# Substitutions in a nanobody against an acyl carrier protein

The target was an acyl carrier protein from Streptosporangiales.

Target sequence: MAEPRLTYEELAEIVARCTGVTVEPAALEPPTVRFEELDVDSLGVLSIVAELERRHRLVLGPDAEDTTTPRELLNLVNDLAANGE

Starting nanobody: QVQLQESGGGLVQAGGSLRLSCAASGRTSSIYNVGWFRQAPGKEREFVAAIKWDKDRTKYVDSVKGRFTISRDNSKNTVYLEMNSLKPEDTAVYYCGALTEPDYLSPLPKRYDYWGQGTQVTVSS

Modelled complex:
């Protein structure tokens, strides 16, 4: 039941692919690190959300688009996937 | 390090209204999300509504949309749930929960670290 799950490794890959910003997976883990601090703006977040929707076949909606930290986004995606939504 | 106290529950007729309060104390500056949940006898604790402490973002379960309103007064460290058009199926113990680190507005109880003792809401037909 713990998988499949979005990991910080996959998220870092998606950030780089969608925005061109290279980050280490560990840099995404702290709960207080904002996308903005990583040079990922709101358009970057929209691109990341769209890619996650395609890869994981999810509908993430405005809750995902409004996330300000990578942890918020990762937890939202994994909780949605675990609950079959 | 955060304490929550619910109040405002009681007995009300169907179609009536109640306002619940969730008063926070302790390290209230660390609160990011507050959620209202409810638990009827023999059922699991279920999501009702949540609000971010410092943003105008709210989330509701579909069954309460248009009837319940969550709000906050940060000067009083208090979150409110205004419940209108109450139905017998709204009968439950209502709990507030708080999360003290940044996260999305989750409908899952596991995403909340601190809980109050609950307040009973009984809606008679």
């Amino acid at each position: 039941m713990a998988e499949p799950r979005l990991t910080y490794e996959e998220l870092a890959e998606i950030v780089a692919r969608c925005t061109g910003v290279t980050v280490e997976p560990a840099a995404l883990e702290p709960p207080t690190v904002r996308f903005e601090e990583l040079d990922v703006d709101s358009l970057g977040v929209l691109s990341i959300v769209a890619e996650l929707e395609r890869r994981h076949r999810l509908v993430l909606g405005p809750d995902a688009e409004d996330t300000t930290t990578p942890r918020e986004l990762l937890n939202l995606v994994n909780d949605l996937a675990a609950n079959g939504e | 390090q955060v304490q929550l106290q619910e109040s405002g529950g009681g007995l009300v007729q169907a179609g009536g209204s109640l306002r619940l309060s969730c008063a926070a104390s302790g390290r209230t500056s660390s609160i990011y999300n507050v959620g209202w949940f409810r638990q009827a006898p023999g059922k699991e604790r279920e999501f009702v509504a949540a609000i971010k402490w410092d943003k105008d973002r709210t989330k509701y379960v579909d069954s309460v949309k248009g009837r319940f309103t969550i709000s906050r007064d940060n000067s009083k460290n208090t979150v409110y749930l205004e419940m209108n058009s109450l139905k017998p199926e709204d009968t439950a113990v209502y709990y507030c929960g708080a999360l003290t680190e940044p996260d999305y507005l989750s409908p899952l109880p596991k995403r909340y670290d601190y809980w109050g003792q609950g307040t009973q809401v009984t809606v008679s037909s």

Every structure, gain, loss and neutral result described here was computed rather than measured.

## Pro102Ser and Arg111Asp

The predicted effect on affinity of Pro102Ser and Arg111Asp, both in the binder's CDR3 loop (numbered sequentially), was strongly detrimental. Pro102 had rested against the target's Pro31 and Thr32, while Arg111 had lain against target Asn75 and formed a salt bridge with Asp79. The candidate could not be placed reliably. A carboxylate facing Asp79 would probably be repelled, although losing the proline may also have mattered. The starting sequence remained the working design.

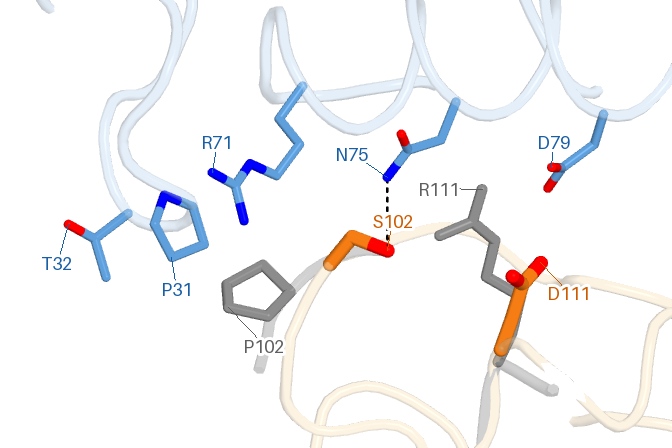
Pro102Ser and Arg111Asp, with old side chains in gray, new ones in orange, and target Pro31, Thr32, Arg71, Asn75 and Asp79 in blue. These views use one predicted model apiece and draw its polar contacts as dashes; the text counts only contacts that most of the models share.

## Lys52Arg and Arg57Lys

Modelled with the target, the CDR2 variant carrying Lys52Arg and Arg57Lys seemed no different as a binder. Arg52 preserved the salt bridge to target Glu72, whereas Lys57 only grazed target Asp66, the arginine's former partner. Retaining both positive charges may have cushioned the exchange. Neither substitution was kept.

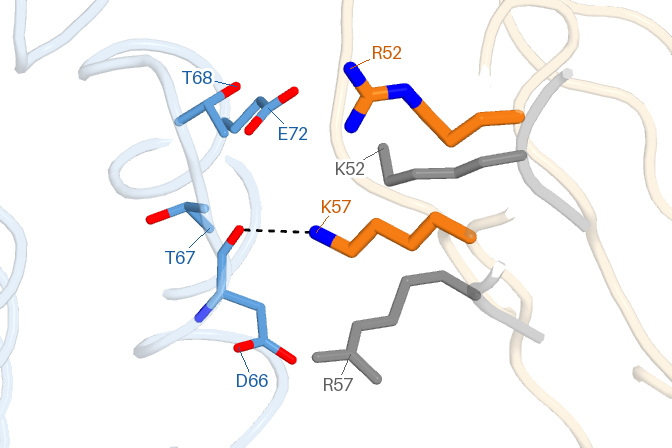
Lys52Arg and Arg57Lys with target Asp66, Thr67, Thr68 and Glu72.

## Glu101His and Asp103Ser

Against the working design, Glu101His with Asp103Ser was predicted to bind far more weakly. In CDR3, Glu101 had formed a salt bridge with target Arg71, and Asp103 had hydrogen-bonded to target Asn75. No dependable binding mode emerged, and the candidate was dropped. Histidine cannot supply glutamate's negative charge and serine has less reach than aspartate, so either could have been responsible.

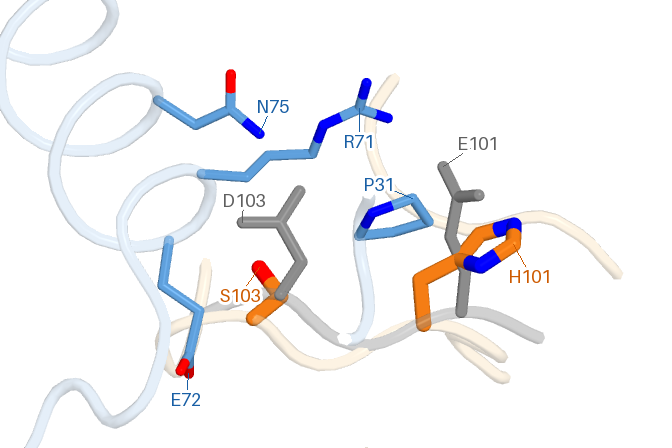
Glu101His and Asp103Ser with target Pro31, Arg71, Glu72 and Asn75.

## Leu99Ala and Thr100Ala

The expected effect of Leu99Ala and Thr100Ala on affinity was beneficial. Neither CDR3 position touched the target consistently before or after, so direct contacts did not explain the gain. Smaller side chains may have let the neighbouring stretch of loop settle more favorably. Both alanines entered the working design.

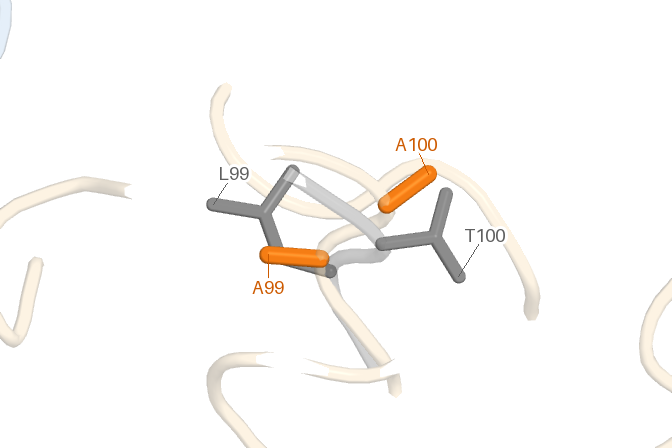
Leu99Ala and Thr100Ala, with no target residue near enough to be drawn.

## Ser30Asp and Arg111Lys

In the modelled complex, the Ser30Asp and Arg111Lys variant appeared to be a much weaker binder. Position 30, in CDR1, made no lasting contact in either form. Lys111 kept the salt bridge to target Asp79 but lost arginine's packing against Asn75. Further along the interface, binder Glu101 parted from target Pro31 and Arg71, and binder Pro102 from target Thr32. This suggested a shift of CDR3, though neither substitution could be singled out as its cause. Both were discarded.

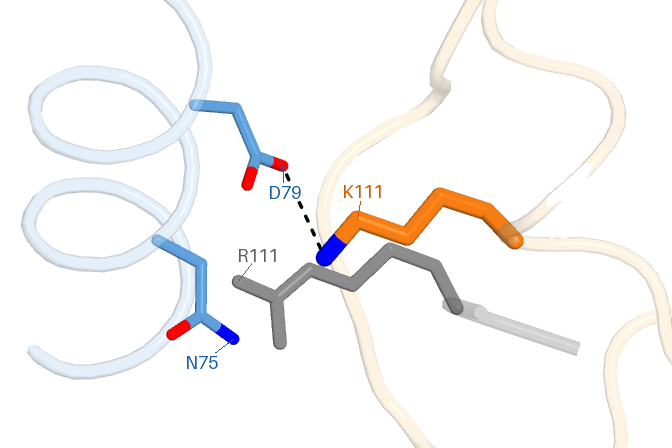
Arg111Lys with target Asn75 and Asp79.

## Ser29Phe and Lys55Arg

Compared with the working design, Ser29Phe with Lys55Arg was computed to be about equivalent. Position 29, in CDR1, had no steady partner either way. In CDR2, Lys55 had engaged both the carboxylate and the backbone of target Asp66, while Arg55 merely brushed Asp66 and Thr68. The lysine's particular contacts therefore seemed dispensable in this setting. The working design was unchanged.

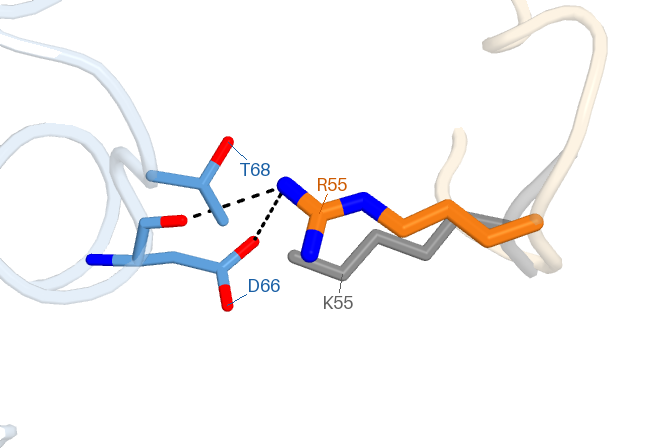
Lys55Arg with target Asp66 and Thr68.

## Arg57Ser, Glu101Asp and Pro102Tyr

Together, Arg57Ser, Glu101Asp and Pro102Tyr were severely detrimental to predicted affinity. Serine removed the charge that had paired with target Asp66, aspartate shortened the reach toward target Arg71, and tyrosine put a bulky ring where proline had fitted against target Pro31 and Thr32. Any of these might explain why no convincing complex was found. The candidate was set aside.

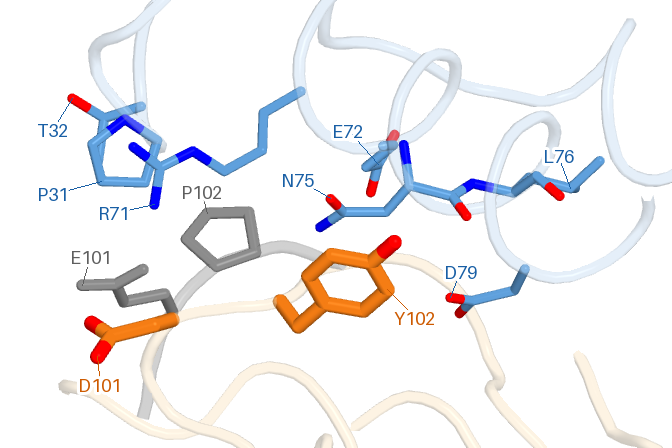
Glu101Asp and Pro102Tyr, laid onto the earlier design's pose, with target residues including Pro31, Thr32 and Arg71.

## Lys55Glu, Pro102Val and Arg111Ile

The variant with Lys55Glu, Pro102Val and Arg111Ile seemed a far weaker binder when modelled. Its placement was uncertain, leaving only the old contacts to reason from. Glu55 reversed a charge near target Asp66, Ile111 could not form a salt bridge with target Asp79, and Val102 lacked the ring that had constrained the backbone beside target Pro31 and Thr32. None was carried forward.

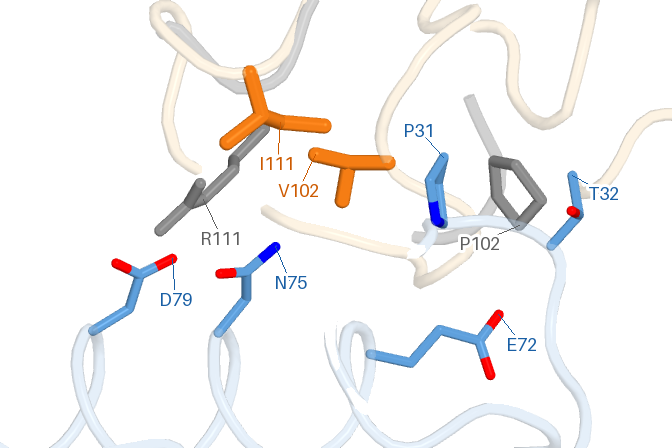
Pro102Val and Arg111Ile, overlaid on the earlier design's pose, with target residues including Pro31, Thr32, Asn75 and Asp79.

## Asp103Ser, Tyr104Gln and Lys110Pro

Relative to the working design, Asp103Ser, Tyr104Gln and Lys110Pro gave much weaker predicted binding. Tyr104 had lain across Asn75, Leu76 and Asp79 of a target helix, hydrogen-bonding to Asp79. Binder Asp103 and Lys110 had held the same helix at Asn75 and Asp79, respectively. The candidate had no trustworthy pose and was not retained. Glutamine lacks tyrosine's broad aromatic face, and proline removed a charge while possibly bending CDR3.

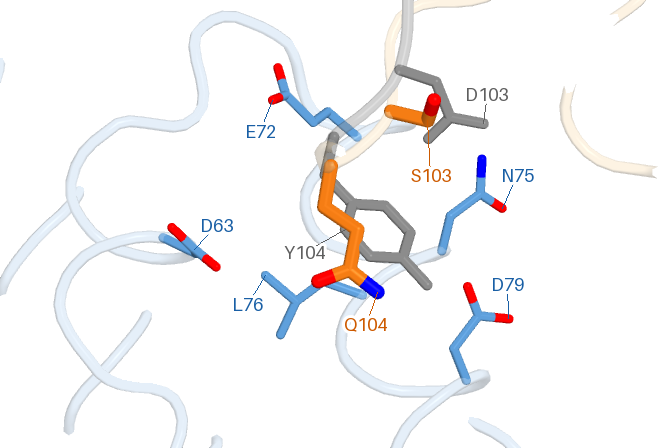
Asp103Ser and Tyr104Gln with target Asp63, Glu72, Asn75, Leu76 and Asp79.

## Lys52Tyr, Asp103Glu and Tyr104Lys

The computed effect of Lys52Tyr, Asp103Glu and Tyr104Lys on affinity was highly detrimental. No clear docking arrangement emerged. Tyr52 gave up the charge that had complemented target Glu72, and Glu103 lengthened the side chain that had bonded to target Asn75. Lys104 might seem suited to an acidic surface, but it sacrificed the ring lying on the helix. The contributions could not be separated, and the working design stood.

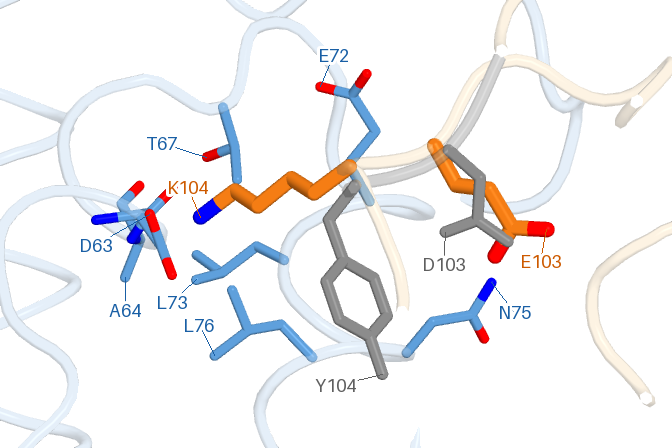
Asp103Glu and Tyr104Lys, placed on the earlier design's pose, with target residues including Asp63, Glu72, Asn75 and Leu76.

## Ser29Phe, Lys110Ala and Arg111Lys

Modelled in complex, the Ser29Phe, Lys110Ala and Arg111Lys variant was seemingly a stronger binder. Phe29 made no stable contact. Ala110 and binder Leu108 no longer engaged target Asp79, though Lys111 still paired with it. Meanwhile, in CDR2, Lys52 gained a hydrogen bond to target Thr68, and Trp53 settled against target Arg34 and Thr68.

A looser hold around Asp79 may have allowed CDR2 to sit closer. Ser29Phe had already appeared in a neutral candidate and Arg111Lys in a much poorer one, so the credit belonged to the combination. All three joined the working design.

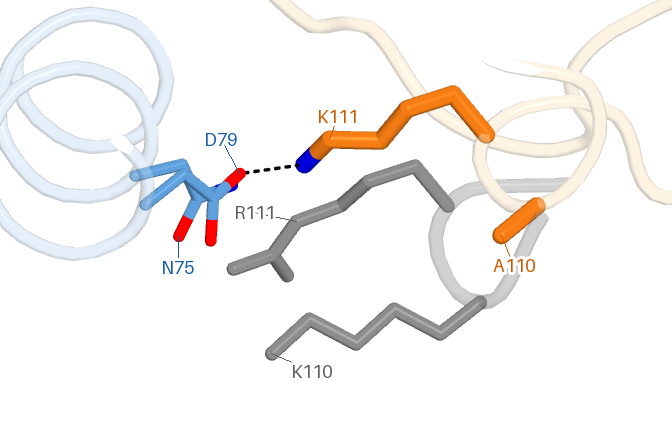
Lys110Ala and Arg111Lys with target Asn75 and Asp79.

## Glu101Asp and Pro102Ile

Against the updated working design, Glu101Asp with Pro102Ile was predicted to be far weaker. The candidate found no reliable position on the target and was dropped. Aspartate kept the charge but may have fallen short of target Arg71, while isoleucine stayed nonpolar but could not reproduce proline's shape against target Pro31 and Thr32. Preserving chemical class was apparently insufficient for at least one of these positions.

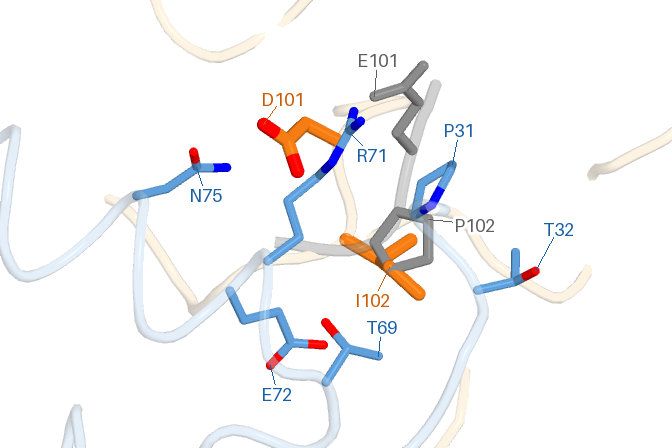
Glu101Asp and Pro102Ile, laid onto the earlier design's pose, with target residues including Pro31, Thr32 and Arg71.

## Asp54Thr and Asp103Gly

The expected effect of Asp54Thr and Asp103Gly on affinity was sharply detrimental. In CDR2, Asp54 had formed a salt bridge with target Arg34 and a hydrogen bond with Thr68. Threonine can form hydrogen bonds but carries no charge. Glycine removed the side chain bonded to target Asn75 and may have loosened CDR3. The complex was too uncertain to interpret, and neither change was kept.

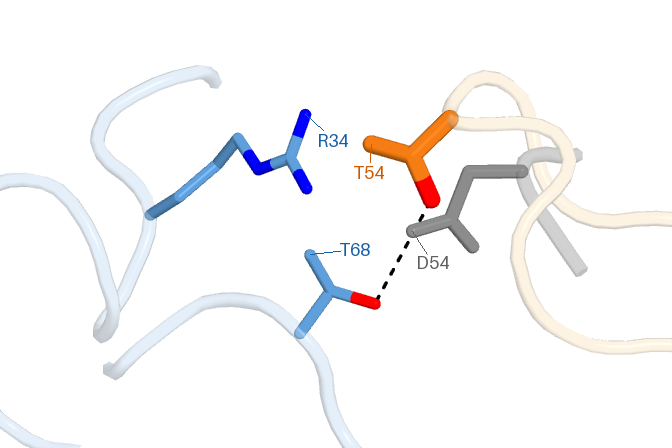
Asp54Thr with target Arg34 and Thr68.

## Asp54Glu, Arg57Ala and Asp103Gly

As modelled, the Asp54Glu, Arg57Ala and Asp103Gly variant looked a much weaker binder. It lacked a credible pose even though position 54 remained acidic. The longer glutamate may have fitted poorly by target Arg34 and Thr68, but the side chains serving target Asp66 and Asn75 were also gone. The working design stayed as it was.

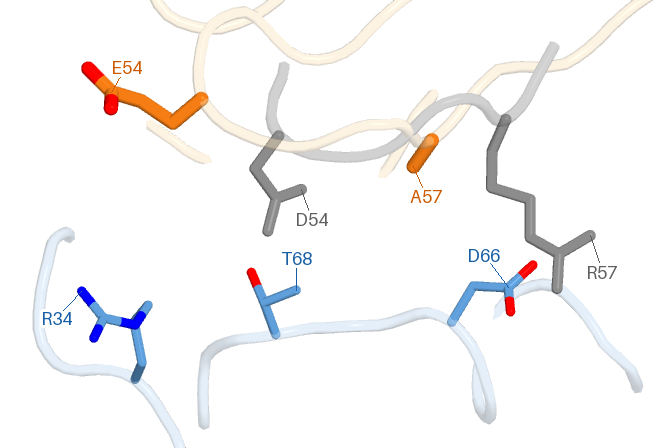
Asp54Glu and Arg57Ala with target Arg34, Asp66 and Thr68.

## Arg57Lys and Tyr104Trp

Beside the working design, Arg57Lys with Tyr104Trp was computed to bind far more weakly. Yet Lys57 maintained the contacts with target Asp66, and Trp104 kept tyrosine's partners while also reaching target Asp63 and Glu72. Binder Asp103 and Lys111 added packing against target Asn75 and Asp79, respectively.

These contacts did not explain the loss. Because Arg57Lys had been tolerated in an earlier pairing, suspicion fell tentatively on the larger ring, which may have shielded target carboxylates from water. The candidate was discarded despite its wider contact.

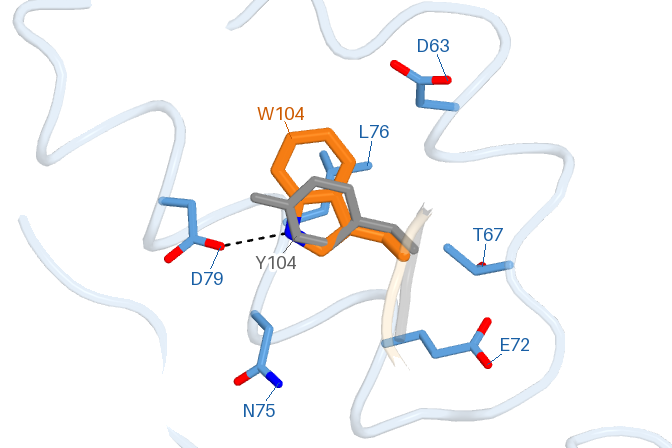
Tyr104Trp with target Asp63, Thr67, Glu72, Asn75, Leu76 and Asp79.

## Tyr32Arg and Lys52Arg

Tyr32Arg and Lys52Arg had a strongly detrimental effect on predicted affinity. The binder's Tyr32, in CDR1, had only skimmed the target's Thr32, while Lys52 had bonded to target Thr68 and Glu72. The candidate could not be docked with confidence and was set aside. Lys52Arg had been tolerated before the Thr68 bond appeared, so either that site had become more selective or Tyr32Arg did harm, perhaps by unsettling the binder's loops.

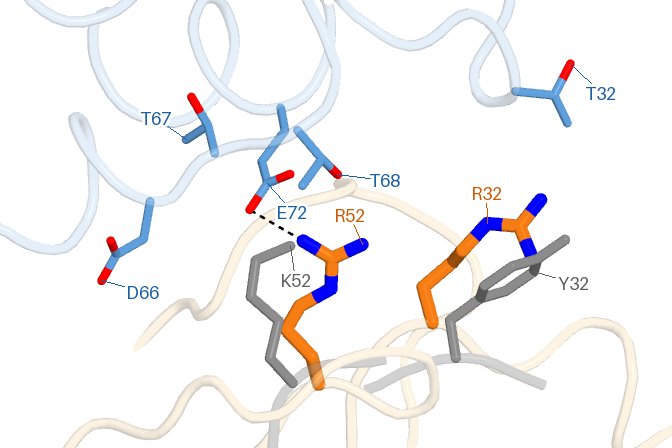
Tyr32Arg and Lys52Arg with target Thr32, Asp66, Thr67, Thr68 and Glu72.

## Tyr32Trp, Asp54Glu and Arg57Met

Compared with the working design, Tyr32Trp, Asp54Glu and Arg57Met gave much weaker expected binding. Methionine could offer packing but no salt bridge to target Asp66. Glutamate may have overshot target Arg34 and Thr68, and tryptophan added bulk near target Thr32. Without a well-defined complex these explanations remained conjectures, and the candidate was not adopted.

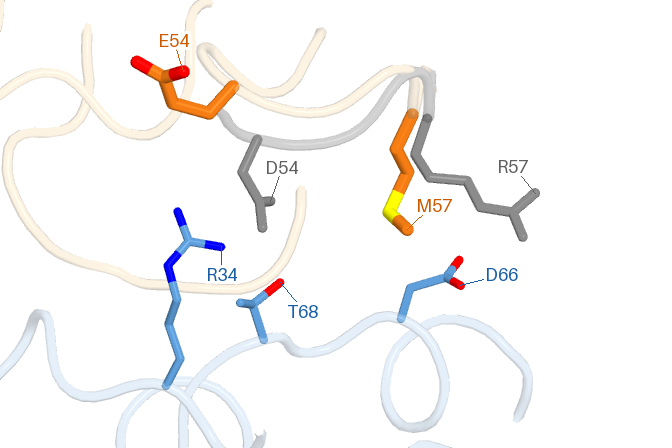
Asp54Glu and Arg57Met, overlaid on the earlier design's pose, with target Arg34, Asp66 and Thr68.

## The resulting design

The best design carried Ser29Phe, Leu99Ala, Thr100Ala, Lys110Ala and Arg111Lys. It was predicted to bind far better than the starting nanobody, with moderate confidence in the modelled interface.

Final sequence: QVQLQESGGGLVQAGGSLRLSCAASGRTFSIYNVGWFRQAPGKEREFVAAIKWDKDRTKYVDSVKGRFTISRDNSKNTVYLEMNSLKPEDTAVYYCGAAAEPDYLSPLPAKYDYWGQGTQVTVSS

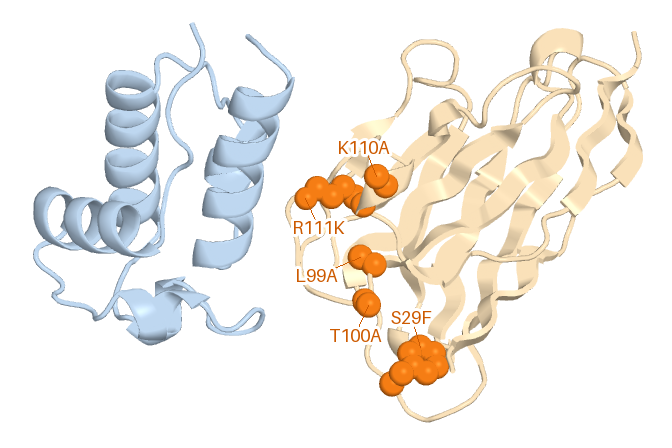
The whole final complex, with the target in pale blue, the binder in pale orange and side chains that differ from the start as orange spheres.

## What this target wants from a binder

In CDR2, the predictions favored positive side chains facing the target's acids: Lys52 at Glu72, Arg57 at Asp66 and Lys59 at Asp63. Beside them, a short acid, Asp54, met target Arg34 and Thr68, while Trp53 covered target Arg34, Thr68 and Thr69 and hydrogen-bonded to Glu72. Trp53 and Lys59 were never varied, so their roles rested on contacts alone.

In CDR3, the predictions favored a long acid at 101 for target Arg71, proline at 102 against target Pro31 and Thr32, and aspartate at 103 for target Asn75. Tyrosine at 104 suited the target helix at Asn75, Leu76 and Asp79, and a positive residue at 111 paired with that same Asp79. Alanines at 99, 100 and 110 accompanied the gains without steadily touching the target.

The predictions argued against removing or reversing the paired charges retained in the final design, resizing its interface acids, or replacing any residue from 101 to 104. Every candidate that altered this stretch fared far worse, although substitutions always came in groups, so each single-position preference remained an inference.